Target, a MerR-family transcriptional regulator from Enterococcus (possibly one domain of it): MRRRFDEYKKAAEMFDLSVDTLSYYERVGVIPPVHRHESGYRDYTTNDLNWIYLAKNLRNAGLSIESLIDFAQLAQLRETQNDAI

Starting minibinder, 93 residues: MKEEEEEEKAKKEKFENILRKLAEVKDDMIDELDARIAEAEAGADDGDDDDTKELIELLLDMKENLKEQFKVFPEYLKEFKEFKIRRIRRRNQ

In silico complex, binder last:
Amino acid sequence: MRRRFDEYKKAAEMFDLSVDTLSYYERVGVIPPVHRHESGYRDYTTNDLNWIYLAKNLRNAGLSIESLIDFAQLAQLRETQNDAI
Amino acid sequence: MKEEEEEEKAKKEKFENILRKLAEVKDDMIDELDARIAEAEAGADDGDDDDTKELIELLLDMKENLKEQFKVFPEYLKEFKEFKIRRIRRRNQ
């Protein structure tokens, strides 16, 4: 569904993360590939926001970034398969 | 031969540790979403603020999606034991 969180700054503010951190999470696959609006800005979904929220809390609990990346890749692969039925 | 088996075991142990961490934070994450929803509801004294209604709807969607994720993550671990997931390097754009 359409969301109002279509900018890095709004997502970062919601989760107290820097824009640099969000960009890193996208590059390494912690966040699923983010859809781009026709004008080029990011169009975060609820699932994307949930992954950001998960990443924040797992890191705060002491999970290594490497483990987070590995888990995100596995879980998102399964989400894609579940979606593709 | 043994390297492949040890790598798979190490990955399984990683995911089990991740699930333990998820269980450790699960209730706090749900409680935080509930607190944000309650705060948004209190700020909408009149109940007609469109921006506040959209925020509440988003937070409810996130809460439901998160609860579903917590249900399915153990299934992913079970399926991981049955699948050899080839190491997929991180993709830069």
């Amino acid at each position: 569904m359409r969301r109002r969180f279509d900018e890095y700054k709004k997502a970062a503010e919601m989760f107290d993360l820097s824009v640099d951190t969000l960009s890193y999470y996208e590059r390494v696959g912690v966040i699923p590939p983010v859809h781009r609006h026709e004008s080029g800005y990011r169009d975060y979904t609820t699932n994307d926001l949930n992954w950001i929220y998960l990443a924040k809390n797992l890191r705060n609990a002491g999970l290594s970034i490497e483990s987070l990346i590995d888990f995100a890749q596995l879980a998102q692969l399964r989400e894609t398969q579940n979606d593709a039925i | 031969m043994k390297e492949e088996e040890e790598e798979e075991k190490a990955k399984k142990e990683k995911f089990e540790n991740i699930l333990r961490k998820l269980a450790e934070v699960k209730d706090d994450m749900i409680d935080e979403l509930d607190a944000r929803i309650a705060e948004a509801e209190a700020g909408a004294d009149d109940g007609d603020d469109d921006d506040t209604k959209e925020l509440i709807e988003l937070l409810l969607d996130m809460k439901e999606n998160l609860k579903e994720q917590f249900k399915v993550f153990p299934e992913y671990l079970k399926e991981f034991k049955e699948f050899k997931i080839r190491r997929i390097r991180r993709r830069n754009q």

The site was mostly helical. It ran from the target's Met14, Thr46, Leu49, Asn50 and Tyr53, across a hydrophobic stretch around Leu54, Leu58, Phe71 and Leu74, to Arg78. The binder lay against it with two helices. All structures and binding changes here were predicted by computation, not observed in experiments. Each mutant was compared with the parent, the best design up to that point.

Phe15→Asn + Phe70→Arg gave far lower predicted affinity. In the parent, the binder's Phe15 (first helix) lay against the target's Asp70, Phe71 and Leu74, and its Phe70 (second helix) against Leu54. The mutant could not be placed reliably. Polar groups probably suited this largely hydrophobic surface poorly, though either mutation could have been responsible.

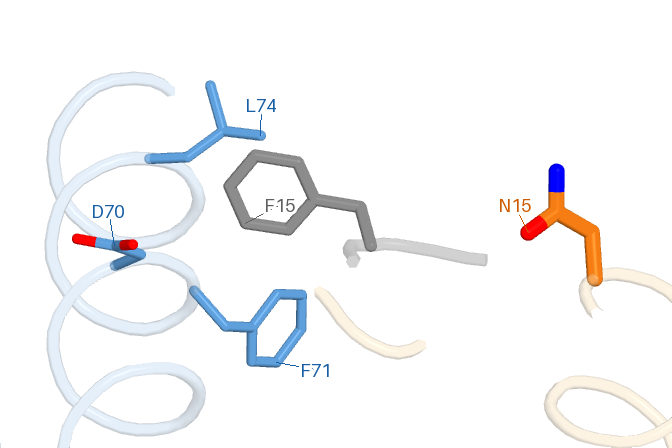
Phe15→Asn overlaid on the parent's pose near target Asp70, Phe71 and Leu74, with the old side chain gray, the new one orange and target residues blue. These views use one predicted model apiece and draw its polar contacts as dashes; a bond that most other predictions lack is treated as absent in the text.

Ile18→Val + Arg91→Leu left predicted affinity about the same. Valine, one carbon shorter, kept the first helix in contact with the target's Leu63 and Phe71 but no longer reached Ser67. Binder position 91, near the C-terminus, made no lasting contact in either form. The parent was kept.

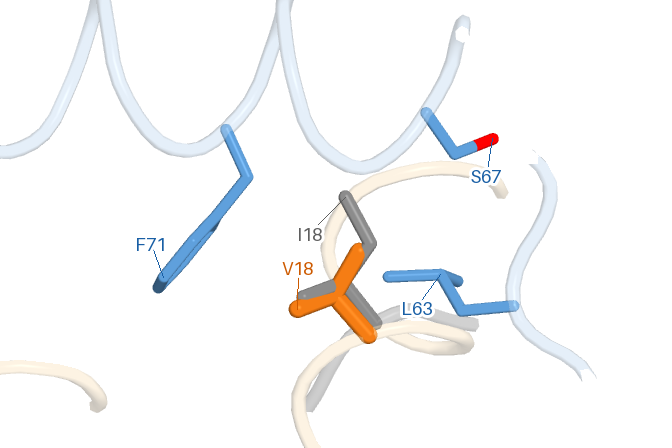
Ile18→Val with target Leu63, Ser67 and Phe71.

With Met62→Asp + Phe80→Gly, predicted affinity was far lower, and no dependable pose emerged. From the binder's second helix, Met62 had nestled among the target's Phe15, Thr46, Leu49, Asn50 and Tyr53, while Phe80 had covered Leu74. Burying a carboxylate is costly, and glycine both removes a side chain and destabilizes helices, so either could have contributed.

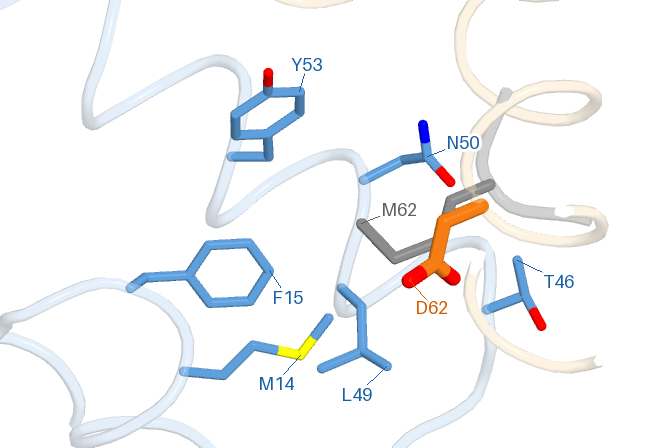
Met62→Asp overlaid on the parent's pose, with target Phe15, Thr46, Leu49, Asn50 and Tyr53.

Predicted affinity was lower for Ile18→Thr + Phe73→Val. The ring of Phe73, on the binder's second helix, had spanned the target's Trp51, Leu54, Phe71 and Ala75; valine reached only Phe71. Threonine at binder position 18 retained only Leu63. Both changes removed hydrophobic surface around the target's Phe71, a plausible cause of the decline.

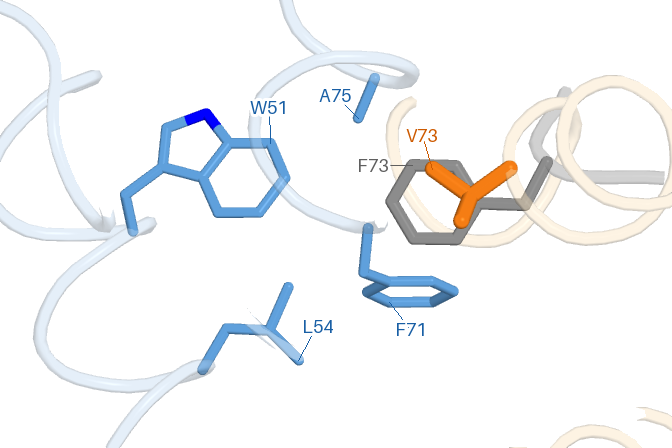
Phe73→Val with target Trp51, Leu54, Phe71 and Ala75.

Met62→Phe + Gln69→Phe lowered predicted affinity. The ring at binder position 62 still met the target's Phe15, Thr46 and Leu49 but lost Asn50 and Tyr53. Further along the helix, Phe69 traded a hydrogen bond with the target's Asn47 for contact with Leu54 and Phe71, while the binder's Phe73 lost Trp51 and Leu54. The added rings may have crowded out existing packing.

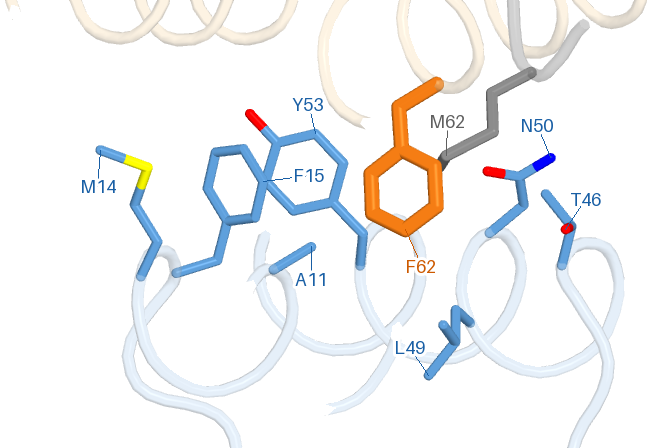
Met62→Phe with target Phe15, Thr46, Leu49, Asn50 and Tyr53.

For Met62→Arg + Ile88→Arg, predicted affinity came out lower. Arg62 hydrogen-bonded to the target's Asn50 and lay against Tyr53, but gave up Phe15, Thr46 and Leu49. Binder position 88 stayed off the interface. The likely reading was that a charged side chain could not replace methionine's hydrophobic packing, even with a hydrogen bond.

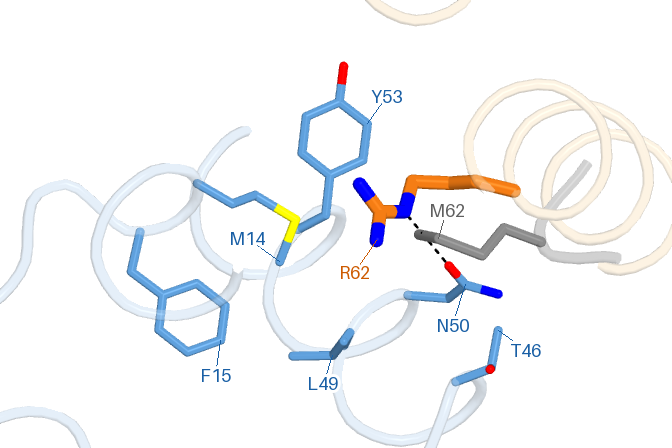
Met62→Arg with target Phe15, Thr46, Leu49, Asn50 and Tyr53.

Lys11→Gln + Leu66→Phe made little difference to predicted affinity. On the binder's second helix, Phe66 kept leucine's contacts with the target's Tyr53 and Leu54 and added Asn50. Elsewhere some packing was gained and some lost, so the larger ring seemed to rearrange the interface without improving it. Binder position 11 had no regular partner before or after.

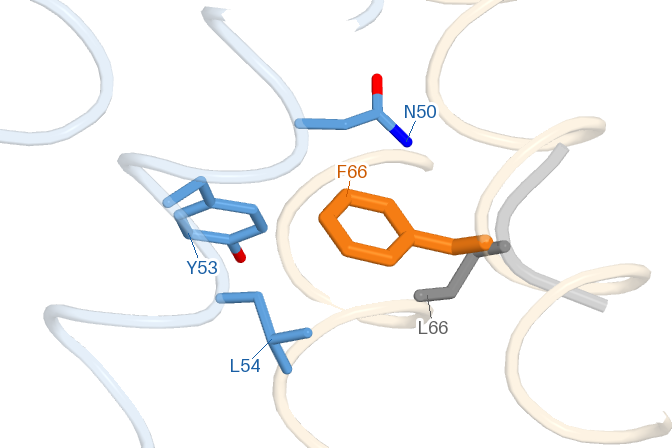
Leu66→Phe with target Asn50, Tyr53 and Leu54.

Phe73→Lys + Phe83→Trp had lower predicted affinity than the parent. Lysine held none of the ring's contacts with the target's Trp51, Leu54, Phe71 and Ala75, as might be expected of a charged group that prefers water. Trp83, further down the binder's second helix, newly reached the target's Leu77, apparently too little to compensate.

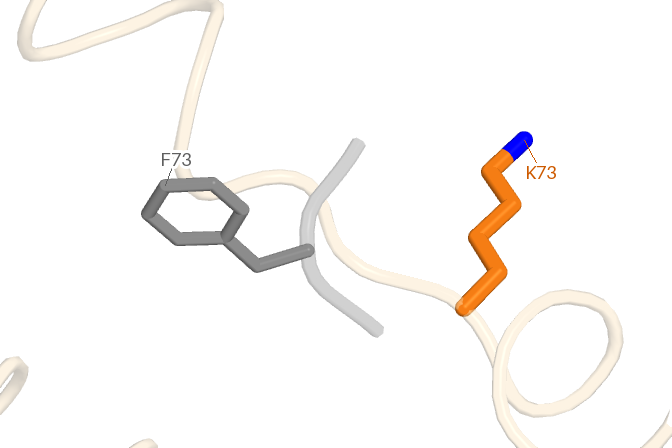
Phe73→Lys, with the parent overlaid on the mutant's pose and no target residue near enough to draw.

Leu55→Tyr + Phe80→Ala raised predicted affinity. On the binder's second helix, Tyr55 just grazed the target's Met14, where leucine had made no lasting contact. Ala80 still touched the target's Leu74, and the binder's Leu77 now joined it, although the binder's Phe15 lost that contact. The smaller side chain may have let the helix settle differently, but neither mutation was tested alone. This mutant became the parent.

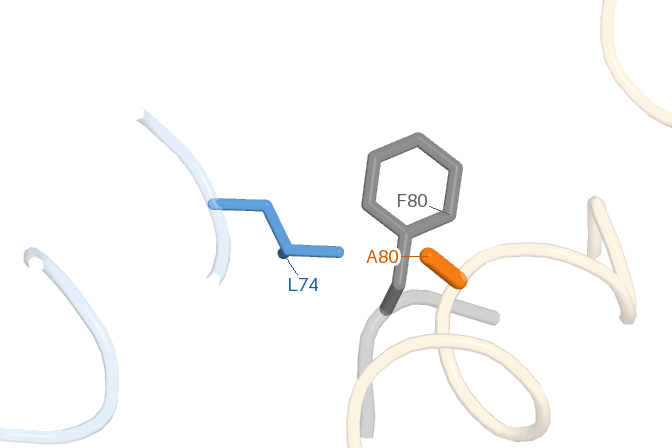
Phe80→Ala with target Leu74.

Predicted affinity was essentially unchanged by Phe15→Leu + Met62→Leu. Binder position 15 had no persistent contact in the new parent or the mutant. Leu62 kept the target's Thr46, Leu49 and Asn50, including a backbone hydrogen bond to Asn50, and let go of Met14, Phe15 and Tyr53. The binder's Asn65 gained a hydrogen bond to Asn50. An uncharged aliphatic side chain seemed adequate here despite its shorter reach.

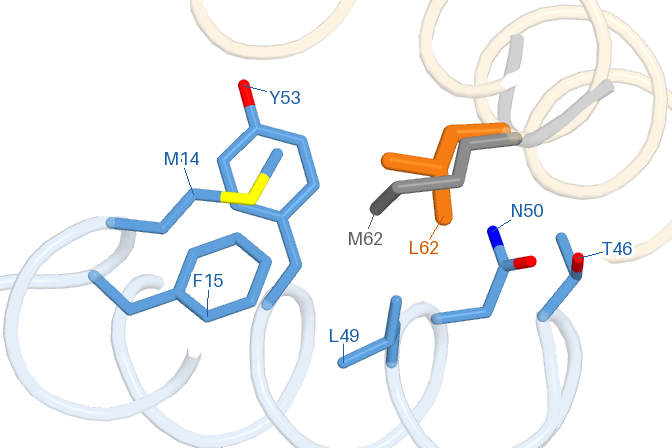
Met62→Leu with target Met14, Phe15, Thr46, Leu49, Asn50 and Tyr53.

Leu33→Gln + Tyr76→Met came out level with the parent in predicted affinity. Gln33, on the binder's first helix, only brushed the target's Tyr53, against which leucine had packed. On the second helix, flexible Met76 kept the target's Ala75 and Arg78 and added Phe71 and Leu74. A loss and a gain may have cancelled, or both may have been minor.

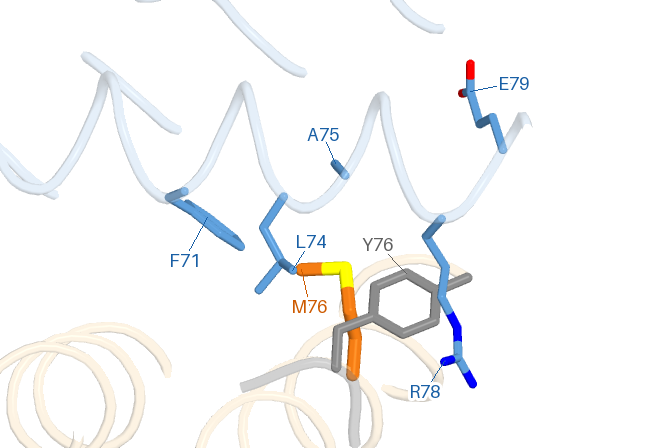
Tyr76→Met with target Phe71, Leu74, Ala75, Arg78 and Glu79.

Asp34→Thr + Asp46→Glu produced no clear shift in predicted affinity. Binder position 34 lay in the first helix and position 46 in the connecting loop. Neither engaged the target before or after, consistent with the small effect.

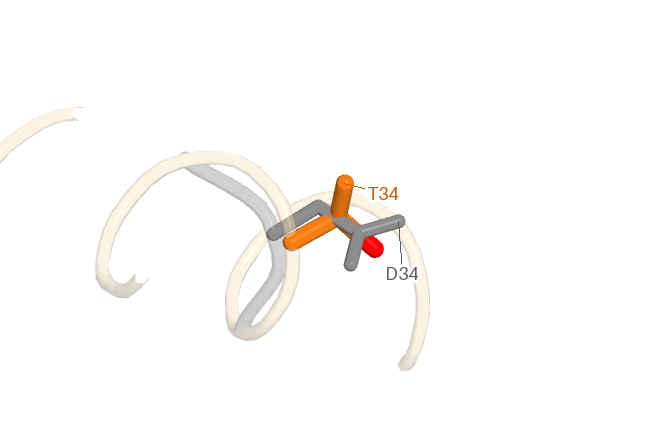
Asp34→Thr, with no target residue near enough to draw.

Lys14→Leu + Phe73→Ile resulted in lower predicted affinity. The binder's Lys14, on the first helix, had formed salt bridges with the target's Glu66 and Asp70; leucine merely rested against Ser67 and Asp70. Ile73 touched only the target's Phe71, losing Trp51, Leu54, Ala75 and Glu79. As with valine, hydrophobicity without the ring's reach seemed insufficient, though the lost charge pairs could also have mattered.

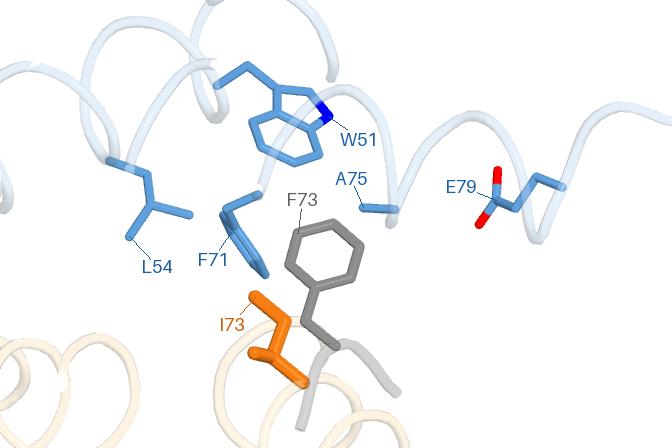
Phe73→Ile with target Trp51, Leu54, Phe71, Ala75 and Glu79.

Predicted affinity was higher with Lys11→Leu + Met62→Leu. Leu62 again held the target's Thr46, Leu49 and Asn50 while releasing Met14, Phe15 and Tyr53, and the binder's Asn65 again hydrogen-bonded to Asn50. The binder's Phe15 regained the target's Leu74. Position 11 still made no direct contact. Because Leu62 had been neutral alongside Phe15→Leu, the gain could have come from keeping that ring, from an indirect effect of Leu11, or both; the contacts did not settle it. Both mutations were carried into the new parent.

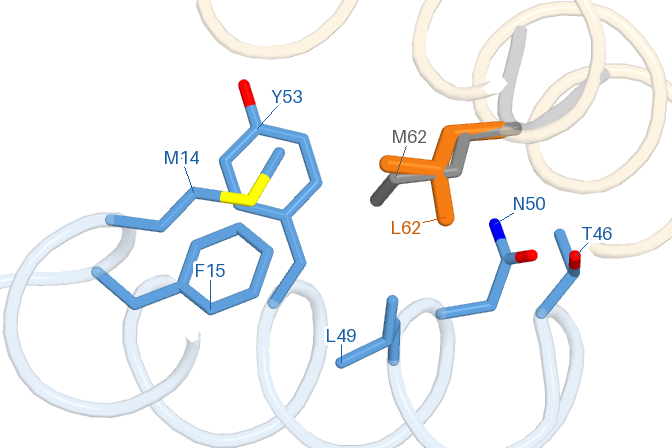
Met62→Leu with target Met14, Phe15, Thr46, Leu49, Asn50 and Tyr53.

Asp51→Glu + Gln69→Met held predicted affinity roughly steady. The binder's Asp51 had only skimmed the target's Arg3, whereas the longer glutamate formed a salt bridge with Lys10. Met69 kept glutamine's contact with the target's Asn50 and added Trp51. The additions brought no clear benefit, perhaps because exposed salt bridges contribute little and the binder's Asn65 lost its packing against Asn50.

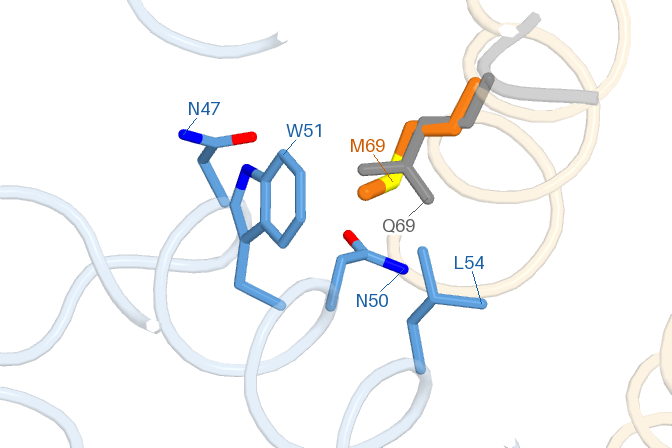
Gln69→Met with target Asn47, Asn50, Trp51 and Leu54.

With Phe15→Leu + Leu66→Phe, predicted affinity fell. The binder's Leu15 scarcely reached the target's Leu74, which the ring had covered. Phe66 moved from the target's Tyr53 to Leu54, and the binder's Phe70 lost Leu54, suggesting competition between the rings. Each mutation had appeared earlier in a neutral pair, so the cost may have depended on their combination or on the changed parent.

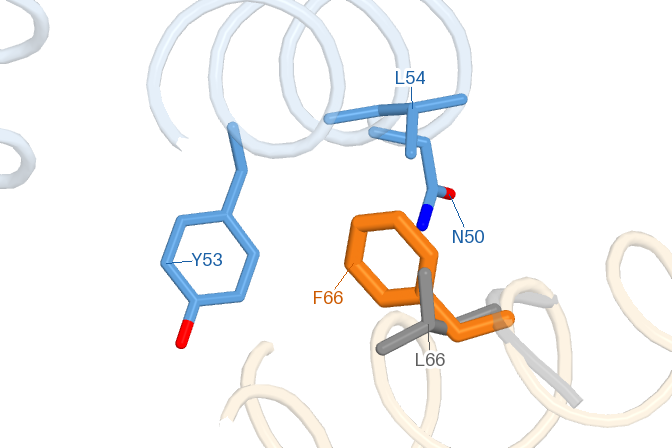
Leu66→Phe with target Asn50, Tyr53 and Leu54.

Leu33→Gln + Leu66→Phe gave lower predicted affinity. Phe66 kept the target's Tyr53 and added Asn50, but the binder's Gln33 made only glancing contact with Tyr53, and its Glu32 stopped packing there. The binder's Arg36 switched its hydrogen bond from the target's Met14 backbone to Tyr53. Looser packing around that tyrosine was a plausible cause, although both mutations had been tolerated in other company.

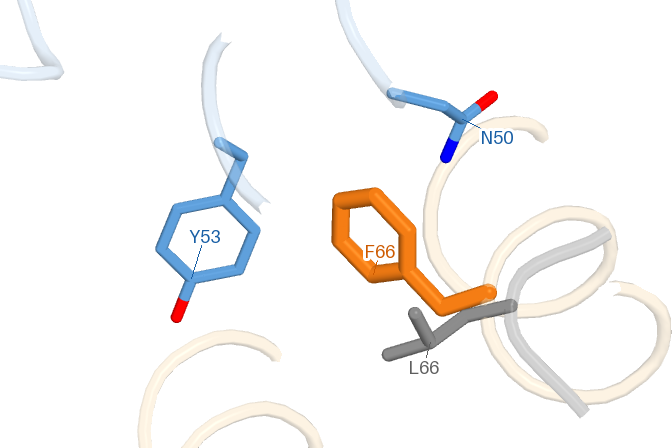
Leu66→Phe with target Asn50 and Tyr53.

The best design overall carried Lys11→Leu + Leu55→Tyr + Met62→Leu + Phe80→Ala. Its predicted affinity was higher than the starting design's, and its interface was modelled with confidence.

Final sequence: MKEEEEEEKALKEKFENILRKLAEVKDDMIDELDARIAEAEAGADDGDDDDTKEYIELLLDLKENLKEQFKVFPEYLKEAKEFKIRRIRRRNQ

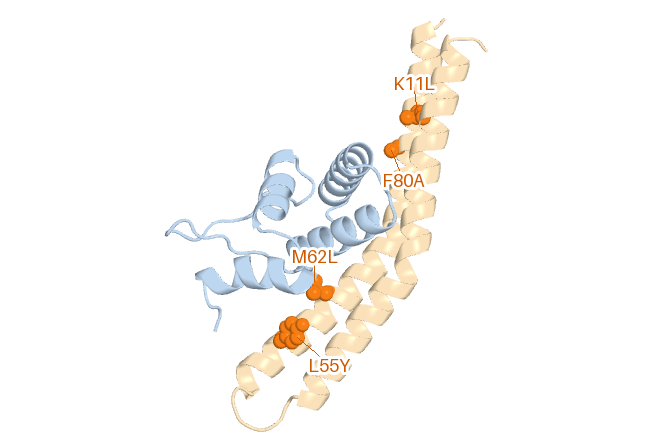
The final complex, with the target pale blue, the binder pale orange and side chains that differ from the start as orange spheres.

For this target, the predictions favored a hydrophobic face on two helices, edged with polar contacts. The clearest preferences, though all drawn from paired mutations, were at binder positions 73 and 62. Position 73 favored phenylalanine, spanning the target's Trp51, Leu54, Phe71 and Ala75; mutants with valine, isoleucine or lysine all had lower predicted affinity. Position 62 favored leucine or methionine against the target's Thr46, Leu49 and Asn50, rather than a charge or a ring.

Around these, the best design used its Phe15, Ile18, Leu22 and Phe70 to cover the target's Leu54, Leu58, Phe71 and Leu74, and its Met29, Leu33 and Leu66 to surround Tyr53. Its polar contacts included binder Lys14 with target Asp70, Glu32 with Tyr53, Asn65 with Asn50, and Glu79 with Arg78. Alanine sufficed at binder position 80 when paired with Tyr55. The predictions argued against putting charges into the hydrophobic face or shrinking position 73, and no mutant with an added ring at position 66 or 69 improved on its parent.